An aspartate sits in a loop between two helical stretches of the target, the CRISPR system Cms protein Csm2 from Alicyclobacillaceae, and the CDR2 loop of a 124-residue nanobody gathers around it. All structures and binding effects described here are computed, and none has been measured.

Target sequence: MTQPPRQDKNGSSAGPNASRPQSRPAPTYNNGYSSAYLAKGYYTDDSKKQIRREIIVEDAERIAHALFSKKMTSTTLYRFFNILRVAYDQLQADKKRDFRAVVNKIDILEPEAKKAVQRDVAPHMFFNFIRDNVRLARQGEENLRAFLRHYQSVICYFPENKKN

Starting nanobody: QVQLQESGGGLVQAGGSLRLSCAASGRTFSRYAMGWFRQAPGKEREFVAAISRAGVYTYDADSVKGRFAISRDNAKNTVYLQMNSLKPEDTAVYYCAAARNVLNLGDEENYDYWGQGTQVTVSS

A model of the two together, with the target as the first chain:
């Protein structure tokens, strides 16, 4: 018997498929990305005055090279950075510093990244990068600033002029 | 709704090559990401490779990186797995699968449609 299950997903039924463990991690494949580096957040401590060196240097370089190896383009990379930068600049110009006024601009990055993957203009790794960092950045101004600086470092490490 | 049929399996000597094909019928093949999985006797089915909807991005399991290459031809509604430098541990039934959700392509639960499988046997 060599046939796998055949399933048409038609909606709400959880039938026999509900017994499968959902907690099992997906099989490993060469993704080049892990969210582990974000486990302690962006900052050295709760005062949020100093971004961890790893975020600016080692992790940024690793992520930039992984994105490059997965054929990420600088065009898409910069487009998402600009969205993030505009949100941060709007907050900085706001006399009331109302973070909630910019949260939607931060949150949209995740569905936009999914759309970029659907349109084959970004690798799956880029979606994971955006999703995990947005989860932190949406928490407040300090984390938004840290994400912006982290992203800038990724751009600085992203190799130039690979055109093939 | 898409139906998938693998072909190209067989017996091959270690170090040899084999090309699997997966013919898709039904609507909108180009809207699916495609994947290859394999299951050896007594083992869980495992991810081998996946390819994005337009074929721009590919993903490989670490165990096959550099040896296997997934590709697709959306005009022919076909996805391929080129397998080079085959080893006895590559012996398995190989399955083609299709997913509407382009995320988590290493997770077999993400795939909506499956082929029947084709046997690959690598002799030492």
């Amino acid at each position: 018997m060599t046939q796998p299950p055949r399933q048409d997903k038609n909606g709400s039924s959880a039938g026999p498929n509900a017994s499968r463990p959902q907690s099992r991690p997906a099989p490993t494949y060469n993704n080049g990305y892990s969210s582990a580096y974000l486990a302690k957040g962006y900052y050295t401590d709760d005062s949020k005055k100093q971004i961890r060196r790893e975020i600016i240097v080692e992790d940024a370089e690793r992520i930039a090279h992984a994105l490059f190896s997965k054929k990420m383009t600088s065009t898409t990379l910069y487009r998402f950075f600009n969205i993030l930068r505009v949100a941060y600049d709007q907050l900085q110009a706001d006399k009331k510093r109302d973070f909630r006024a910019v949260v939607n601009k931060i949150d949209i990055l995740e569905p936009e990244a999914k759309k970029a993957v659907q349109r084959d203009v970004a690798p799956h790794m880029f979606f994971n990068f955006i999703r995990d960092n947005v989860r932190l950045a949406r928490q407040g101004e300090e984390n938004l600033r840290a994400f912006l600086r982290h992203y800038q470092s990724v751009i600085c490490y992203f190799p130039e002029n690979k055109k093939n | 709704q898409v139906q998938l049929q693998e072909s190209g399996g067989g017996l091959v000597q270690a170090g040899g090559s084999l090309r699997l094909s997966c013919a898709a019928s039904g609507r909108t093949f180009s809207r699916y990401a495609m994947g290859w999985f394999r299951q050896a006797p007594g083992k869980e089915r495992e991810f081998v490779a996946a390819i994005s909807r337009a074929g721009v991005y590919t993903y490989d399991a670490d165990s096959v990186k550099g040896r296997f290459a997934i590709s697709r031809d959306n005009a022919k509604n076909t996805v391929y797995l080129q397998m080079n430098s085959l080893k006895p541990e590559d012996t398995a039934v190989y399955y083609c699968a299709a997913a509407r959700n382009v995320l988590n392509l290493g997770d077999e639960e993400n795939y909506d449609y499956w082929g029947q499988g084709t046997q690959v046997t690598v002799s030492s």

Numbering runs sequentially along each chain and follows no antibody scheme. The aspartate is target D120. Beside it, the binder's CDR3 lies against target K114, V117, Q118, H124 and F127. Each round mutates the baseline, meaning the best binder so far.

## Round 1: position 54

We begin in CDR2 with A to Y at position 54. The alanine rests against target D120 and hydrogen-bonds to it through the backbone. The predicted verdict is a loss. No reliable pose emerges, so crowding by the large ring is only a possible explanation.

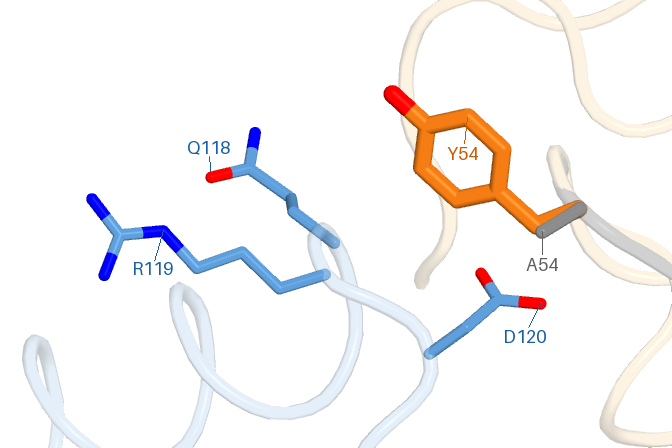
A to Y at position 54, laid onto the earlier pose, with the old side chain gray, the new one orange and target Q118, R119 and D120 blue. Each close-up shows one of several predicted models, with close polar atoms joined by dashes; the text follows the consensus of the predictions, so the two can differ.

## Round 2: positions 104 and 113

CDR3 takes N to Q at position 104 and Y to N at position 113. The asparagine's backbone bonds to target H124, while the tyrosine has no lasting contact. In this variant, predicted recognition of the target is poorer. Its placement is uncertain, and neither mutation can be singled out.

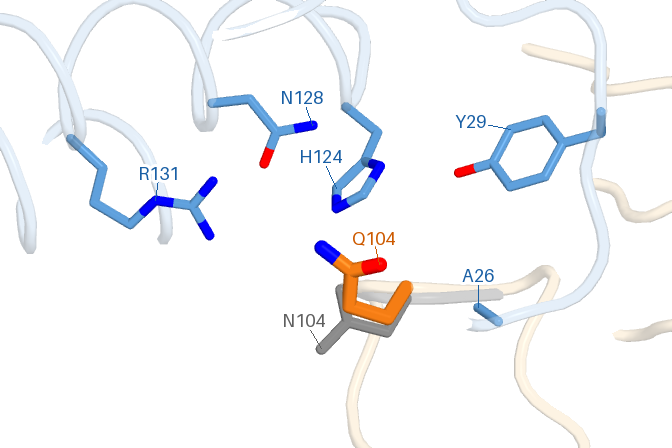
N to Q at position 104, laid onto the earlier pose near target Y29, H124 and N128.

## Round 3: position 54

Next comes A to K at position 54, again replacing the alanine against target D120. This binder is predicted to outperform the baseline by a wide margin, and the lysine is carried forward.

Binder K54 keeps the same contacts. Elsewhere, the backbone of binder L105 gains a bond to target Y29, while binder D60 and K65 leave target N30. A positive charge near the aspartate plausibly helps, although no salt bridge appears.

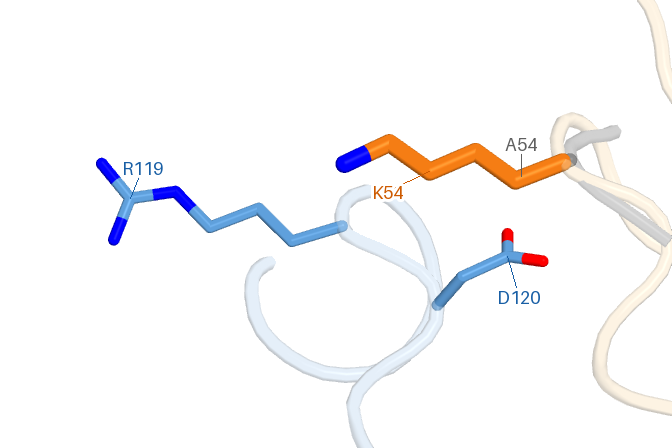
A to K at position 54, beside target R119 and D120.

## Round 4: positions 54 and 103

We pair K to N at position 54 with L to I at position 103. The lysine touches target D120, and the CDR3 leucine nestles among target K114, V117, H124 and F127. Relative to the baseline, the modelled interaction is far weaker. There is no dependable pose. Lost charge or isoleucine's branching near the backbone could each contribute.

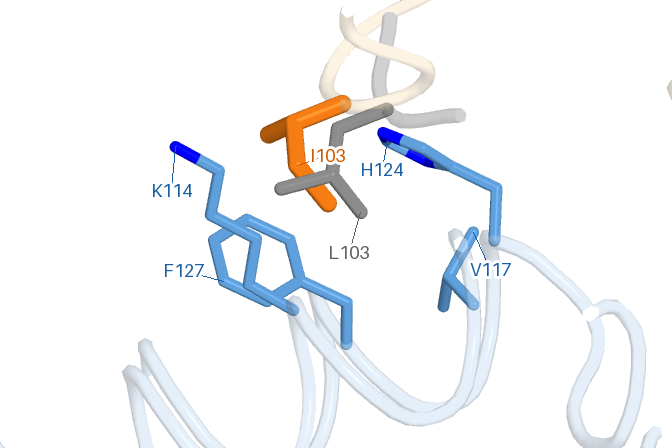
L to I at position 103, among target K114, V117, H124 and F127.

## Round 5: positions 102 and 109

The CDR3 mutations are V to S at position 102 and E to K at position 109. The valine lies against target V117 and Q118, and the glutamate has no regular partner. The computed verdict is a gain, and both mutations join the baseline.

Binder S102 keeps that packing and adds side-chain and backbone hydrogen bonds to target Q118, which also bonds to the backbone of binder R100. A small hydroxyl seems well suited to this amide. Binder K109 makes no lasting contact, but its charge reversal may act at a distance.

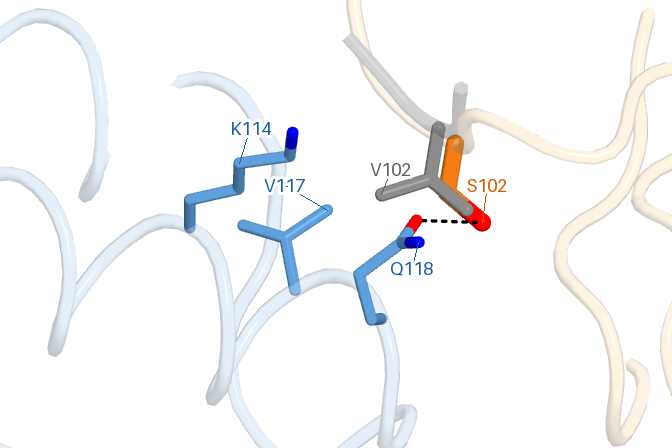
V to S at position 102, with target K114, V117 and Q118.

## Round 6: position 52

Consider S to T at position 52, where the CDR2 serine hydrogen-bonds to target D120. In the threonine variant, recognition is predicted to be poorer. The bond survives but the binder shifts, suggesting that the extra methyl group is hard to accommodate.

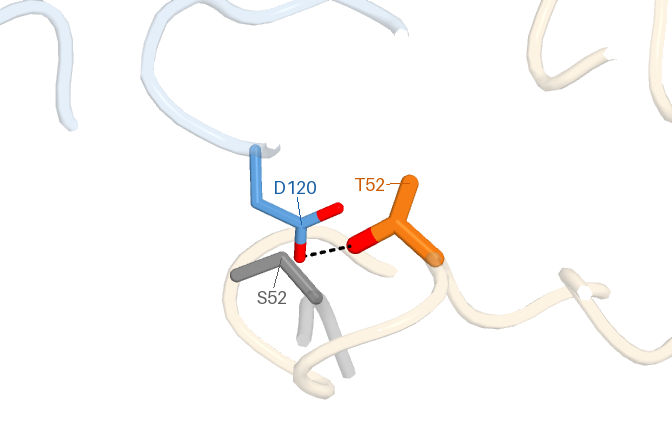
S to T at position 52, beside target D120.

## Round 7: position 57

The mutation is Y to R at position 57. This CDR2 tyrosine covers target K71 and D120 through P123, bonding to the backbones of target K71 and A122. The arginine-bearing binder is expected to underperform the baseline.

Arginine forms a salt bridge with target D120 and bonds to the target backbone at K70, K71 and D120. However, the pose moves, and binder R53, G55 and V56 lose their backbone bonds to the aspartate. The new contacts apparently do not repay that cost.

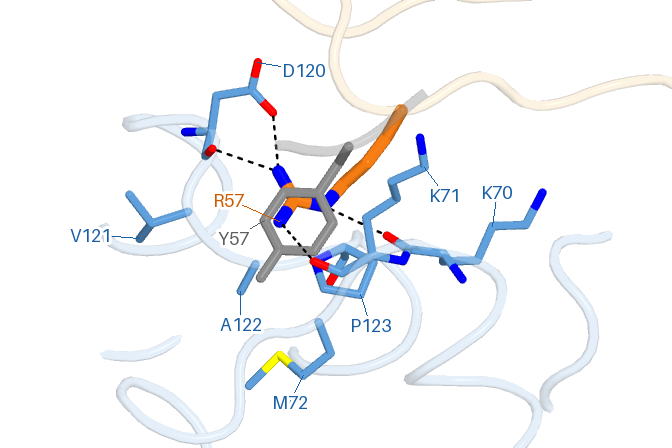
Y to R at position 57, with target K70, K71 and D120 through P123.

## Round 8: positions 103 and 106

CDR3 takes L to F at position 103 and G to L at position 106. The leucine contacts target K114, V117, H124 and F127, and the glycine grazes target Y29. Together they make the predicted interaction much weaker than the baseline's.

Binder F103 keeps the leucine's partners, and binder L106 reaches target P27 through Y29. The nanobody shifts, its F47 leaving target Y29 and its R53 leaving target Q118 and D120. Added bulk may displace it, though the two effects are not separated.

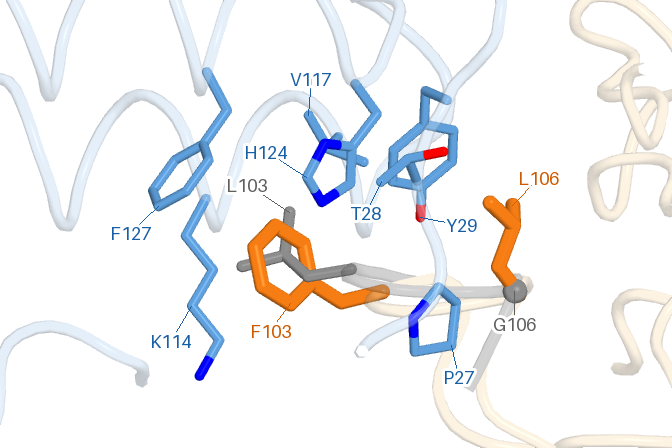
L to F at position 103 and G to L at position 106, with target P27 through Y29, V117, H124 and F127.

## Round 9: positions 57 and 59

Two CDR2 rings change, Y to D at position 57 and Y to K at position 59. The first spans target K71 and the D120 loop, and the second contacts target Y29 and H124. The prediction is a large loss. No trustworthy pose results, but removing two broad packing surfaces is a likely cause.

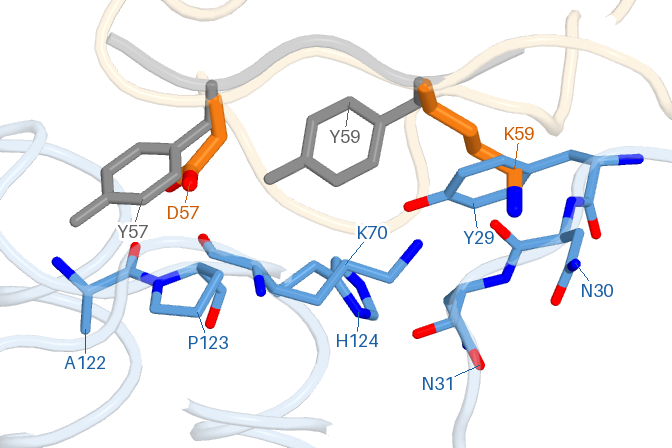
Y to D at position 57 and Y to K at position 59, laid onto the earlier pose near target Y29, K70, P123 and H124.

## Round 10: positions 54, 56 and 104

We combine K to F at position 54, V to G at position 56 and N to D at position 104. The first two old residues touch and bond to target D120, and the third bonds to target H124. Computed recognition is far poorer in this variant. Without a settled pose, we can only suspect the more negative charge or a looser CDR2.

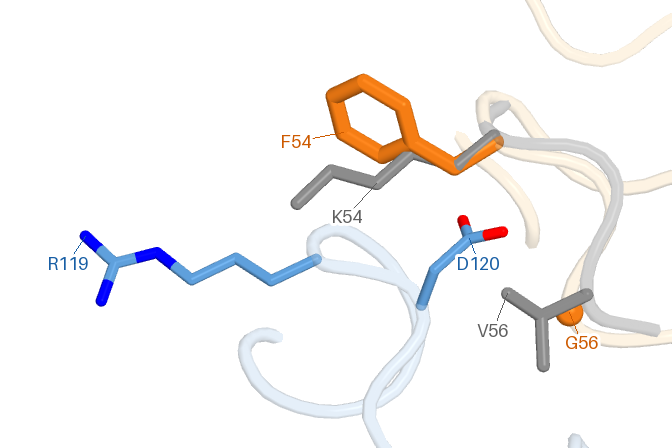
K to F at position 54 and V to G at position 56, laid onto the earlier pose by target R119 and D120.

## Round 11: positions 54 and 55

Now take K to T at position 54 and G to S at position 55, where both backbones bond to target D120. This binder is predicted to fall far short of the baseline. It cannot be placed reliably. Losing the charge may matter, as may losing glycine's freedom to make tight turns.

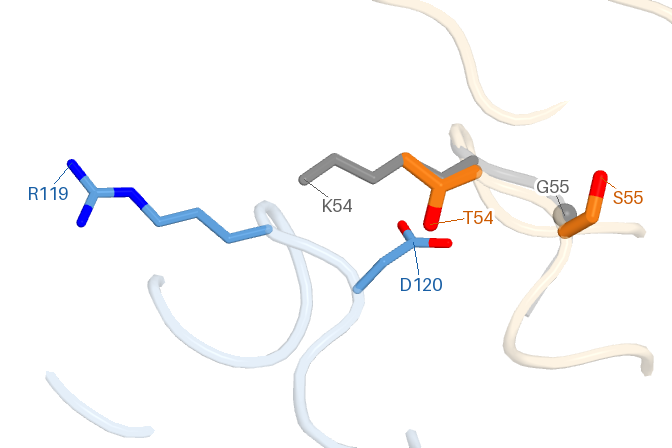
K to T at position 54 and G to S at position 55, laid onto the earlier pose by target R119 and D120.

## Round 12: positions 54, 57 and 103

The mutations are K to A at position 54, Y to F at position 57 and L to F at position 103. The lysine and tyrosine engage the target's D120 loop, and the leucine meets the patch around target V117. Against the baseline, the modelled interaction is much weaker.

Both phenylalanines preserve the packing, but binder F57 lacks the hydroxyl and its bonds. The pose changes, and binder G55 and V56 lose their bonds to target D120. Undoing the lysine from round 3 probably explains part of the drop.

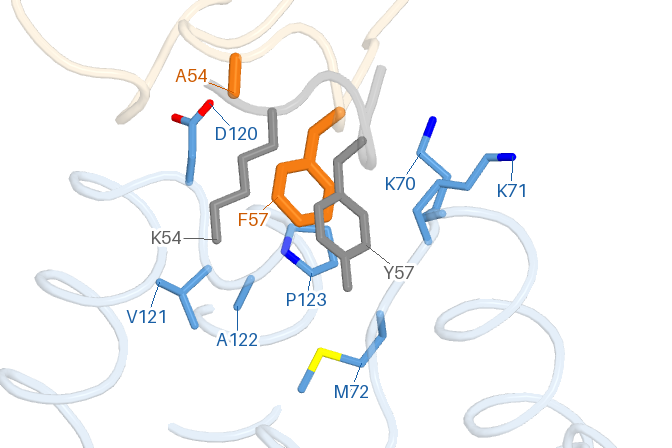
Y to F at position 57 and K to A at position 54, with target K71 and D120 through P123.

## Round 13: position 104

We try N to H at position 104, where the asparagine now bonds to target H124 through both backbone and side chain. The predicted verdict is a loss. Only the backbone bond remains and the binder moves, so the small amide seems the better fit.

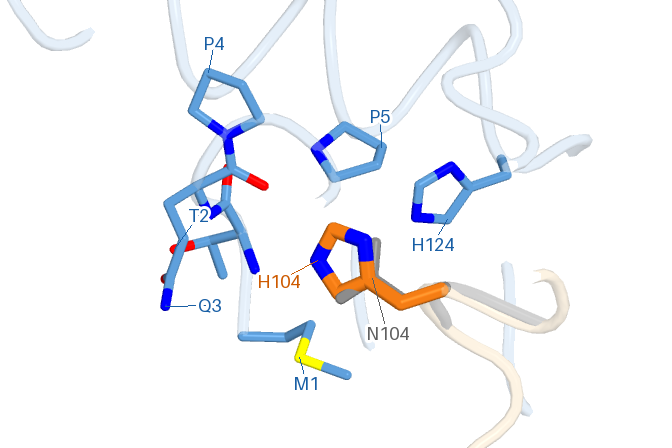
N to H at position 104, with the old binder laid onto the new pose near target M1 through P5 and H124.

## Round 14: positions 52, 53 and 103

We combine S to G at position 52, R to I at position 53 and L to F at position 103. The serine and the arginine's backbone bond to target D120, the arginine touches target Q118, and the leucine occupies the patch around target V117. Predicted recognition is better in this variant, which becomes the baseline.

In an adjusted pose, binder G52 only brushes target D120, binder I53 keeps the backbone bond, and binder F103 adds target Q118 to its partners. Binder Y57 also reaches target K70. Phenylalanine at 103 accompanied two large losses earlier, so context seems to matter, and a trimmer CDR2 may let the ring settle.

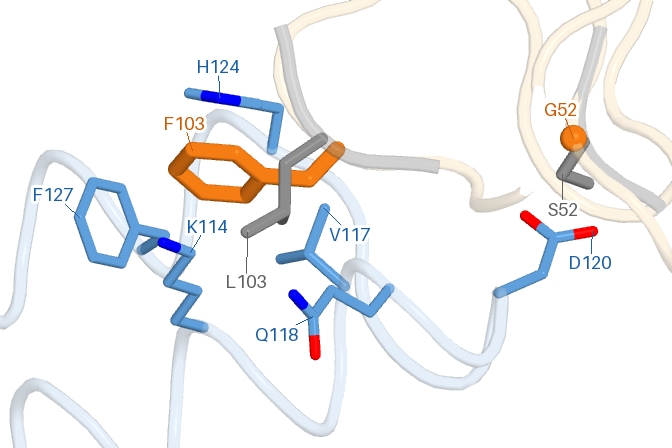
L to F at position 103 and S to G at position 52, with the old binder laid onto the new pose by target V117, Q118, D120 and F127.

## Round 15: positions 57 and 103

Next are Y to R at position 57 and F to A at position 103. The tyrosine covers target K70, K71 and the D120 loop, and the phenylalanine meets target K114, V117, Q118, H124 and F127. This binder is computed to underperform the baseline severely.

The arginine's salt bridge to target D120 again comes with lost backbone bonds from binder G55 and V56. Alanine reaches only target K114 and Q118. Both binder loops probably suffer.

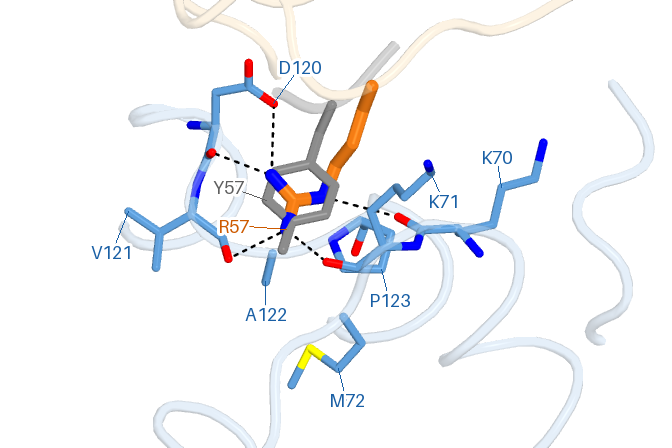
Y to R at position 57, near target K70, K71 and D120 through P123.

## Round 16: position 106

The mutation is G to Y at position 106, where glycine scarcely reaches target Y29. The predicted interaction is neither stronger nor weaker, so the baseline stays. The new ring lies against target Y29, while the pose and some hydrogen bonds rearrange. Extra contact here seems to add little.

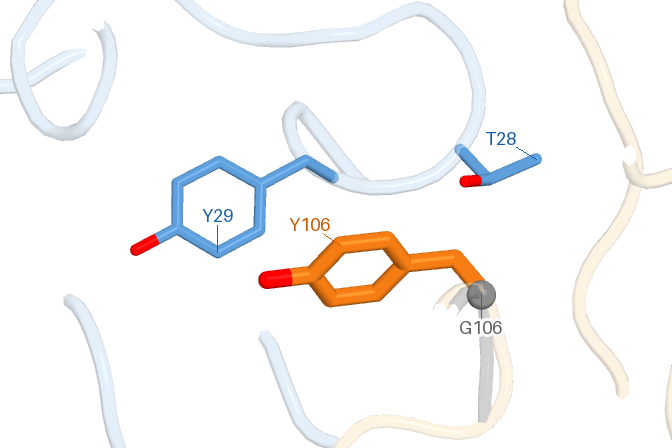
G to Y at position 106, beside target T28 and Y29.

## Round 17: positions 103 and 109

We pair F to T at position 103 with K to E at position 109. The ring fills the patch around target V117, and the lysine has no stable partner. The computed verdict is a heavy loss.

Threonine gains a backbone bond to target H124 but gives up packing with target V117, H124 and F127. Binder S102 also loses its backbone bond to target Q118. Lost hydrophobic contact is a likely cause, though the charge reversal may contribute.

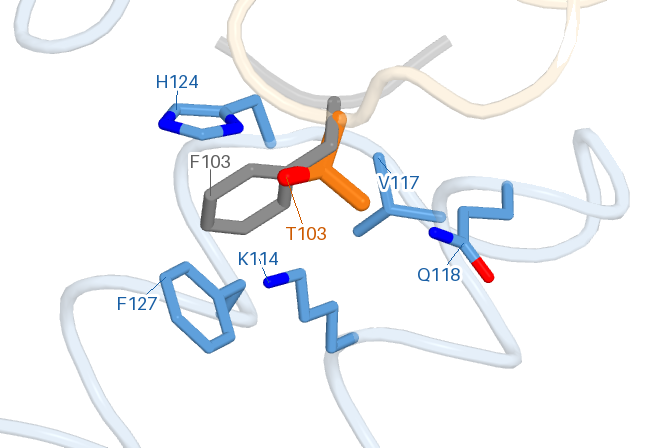
F to T at position 103, among target K114, V117, Q118, H124 and F127.

## Round 18: position 53

Consider I to V at position 53, where isoleucine bonds to target D120 through its backbone. Predicted recognition is essentially intact, and the baseline is retained. Valine only skims target Q118 through D120, but in the shifted pose the backbone of binder Y57 bonds to the aspartate, perhaps compensating.

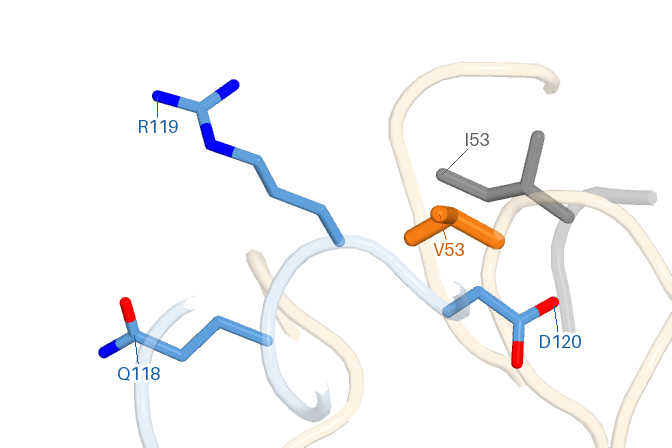
I to V at position 53, beside target Q118, R119 and D120.

## What the target asks of a binder

The best design comes from round 14 and carries G52, I53, K54, S102, F103 and K109. It is predicted to bind far better than the start, with a confidently modelled interface.

Final nanobody: QVQLQESGGGLVQAGGSLRLSCAASGRTFSRYAMGWFRQAPGKEREFVAAIGIKGVYTYDADSVKGRFAISRDNAKNTVYLQMNSLKPEDTAVYYCAAARNSFNLGDEKNYDYWGQGTQVTVSS

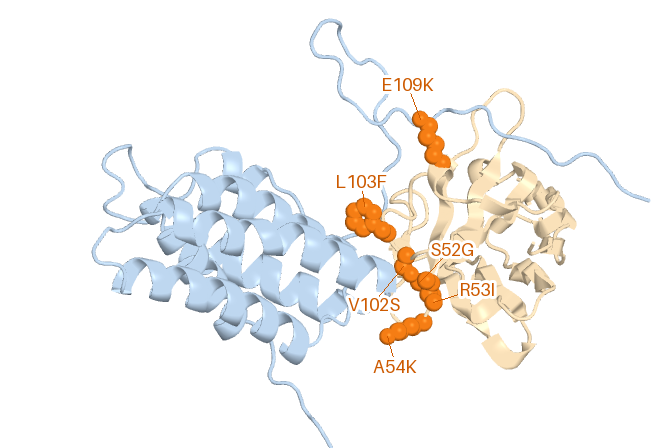
The final complex, with the target pale blue, the binder pale orange and side chains that differ from the start as orange spheres.

The predictions favor a CDR2 whose backbone, from position 53 to 56, cradles target D120, with lysine at 54 and a very small residue at 52. They favor keeping binder G55, along with Y57 and Y59, whose rings pack while their hydroxyls can bond to the target backbone. In CDR3, they favor a small polar residue at 102 beside target Q118, a large hydrophobic one at 103 against target V117, H124 and F127, and asparagine at 104. Several of these preferences rest on combined mutations, and lysine at 54 is the only isolated gain.

The same predictions discourage threonine at binder position 52, aromatic rings at 54, charged residues at 57 and small residues at 103. They also caution against gaining a salt bridge to target D120 at the expense of the backbone bonds around it.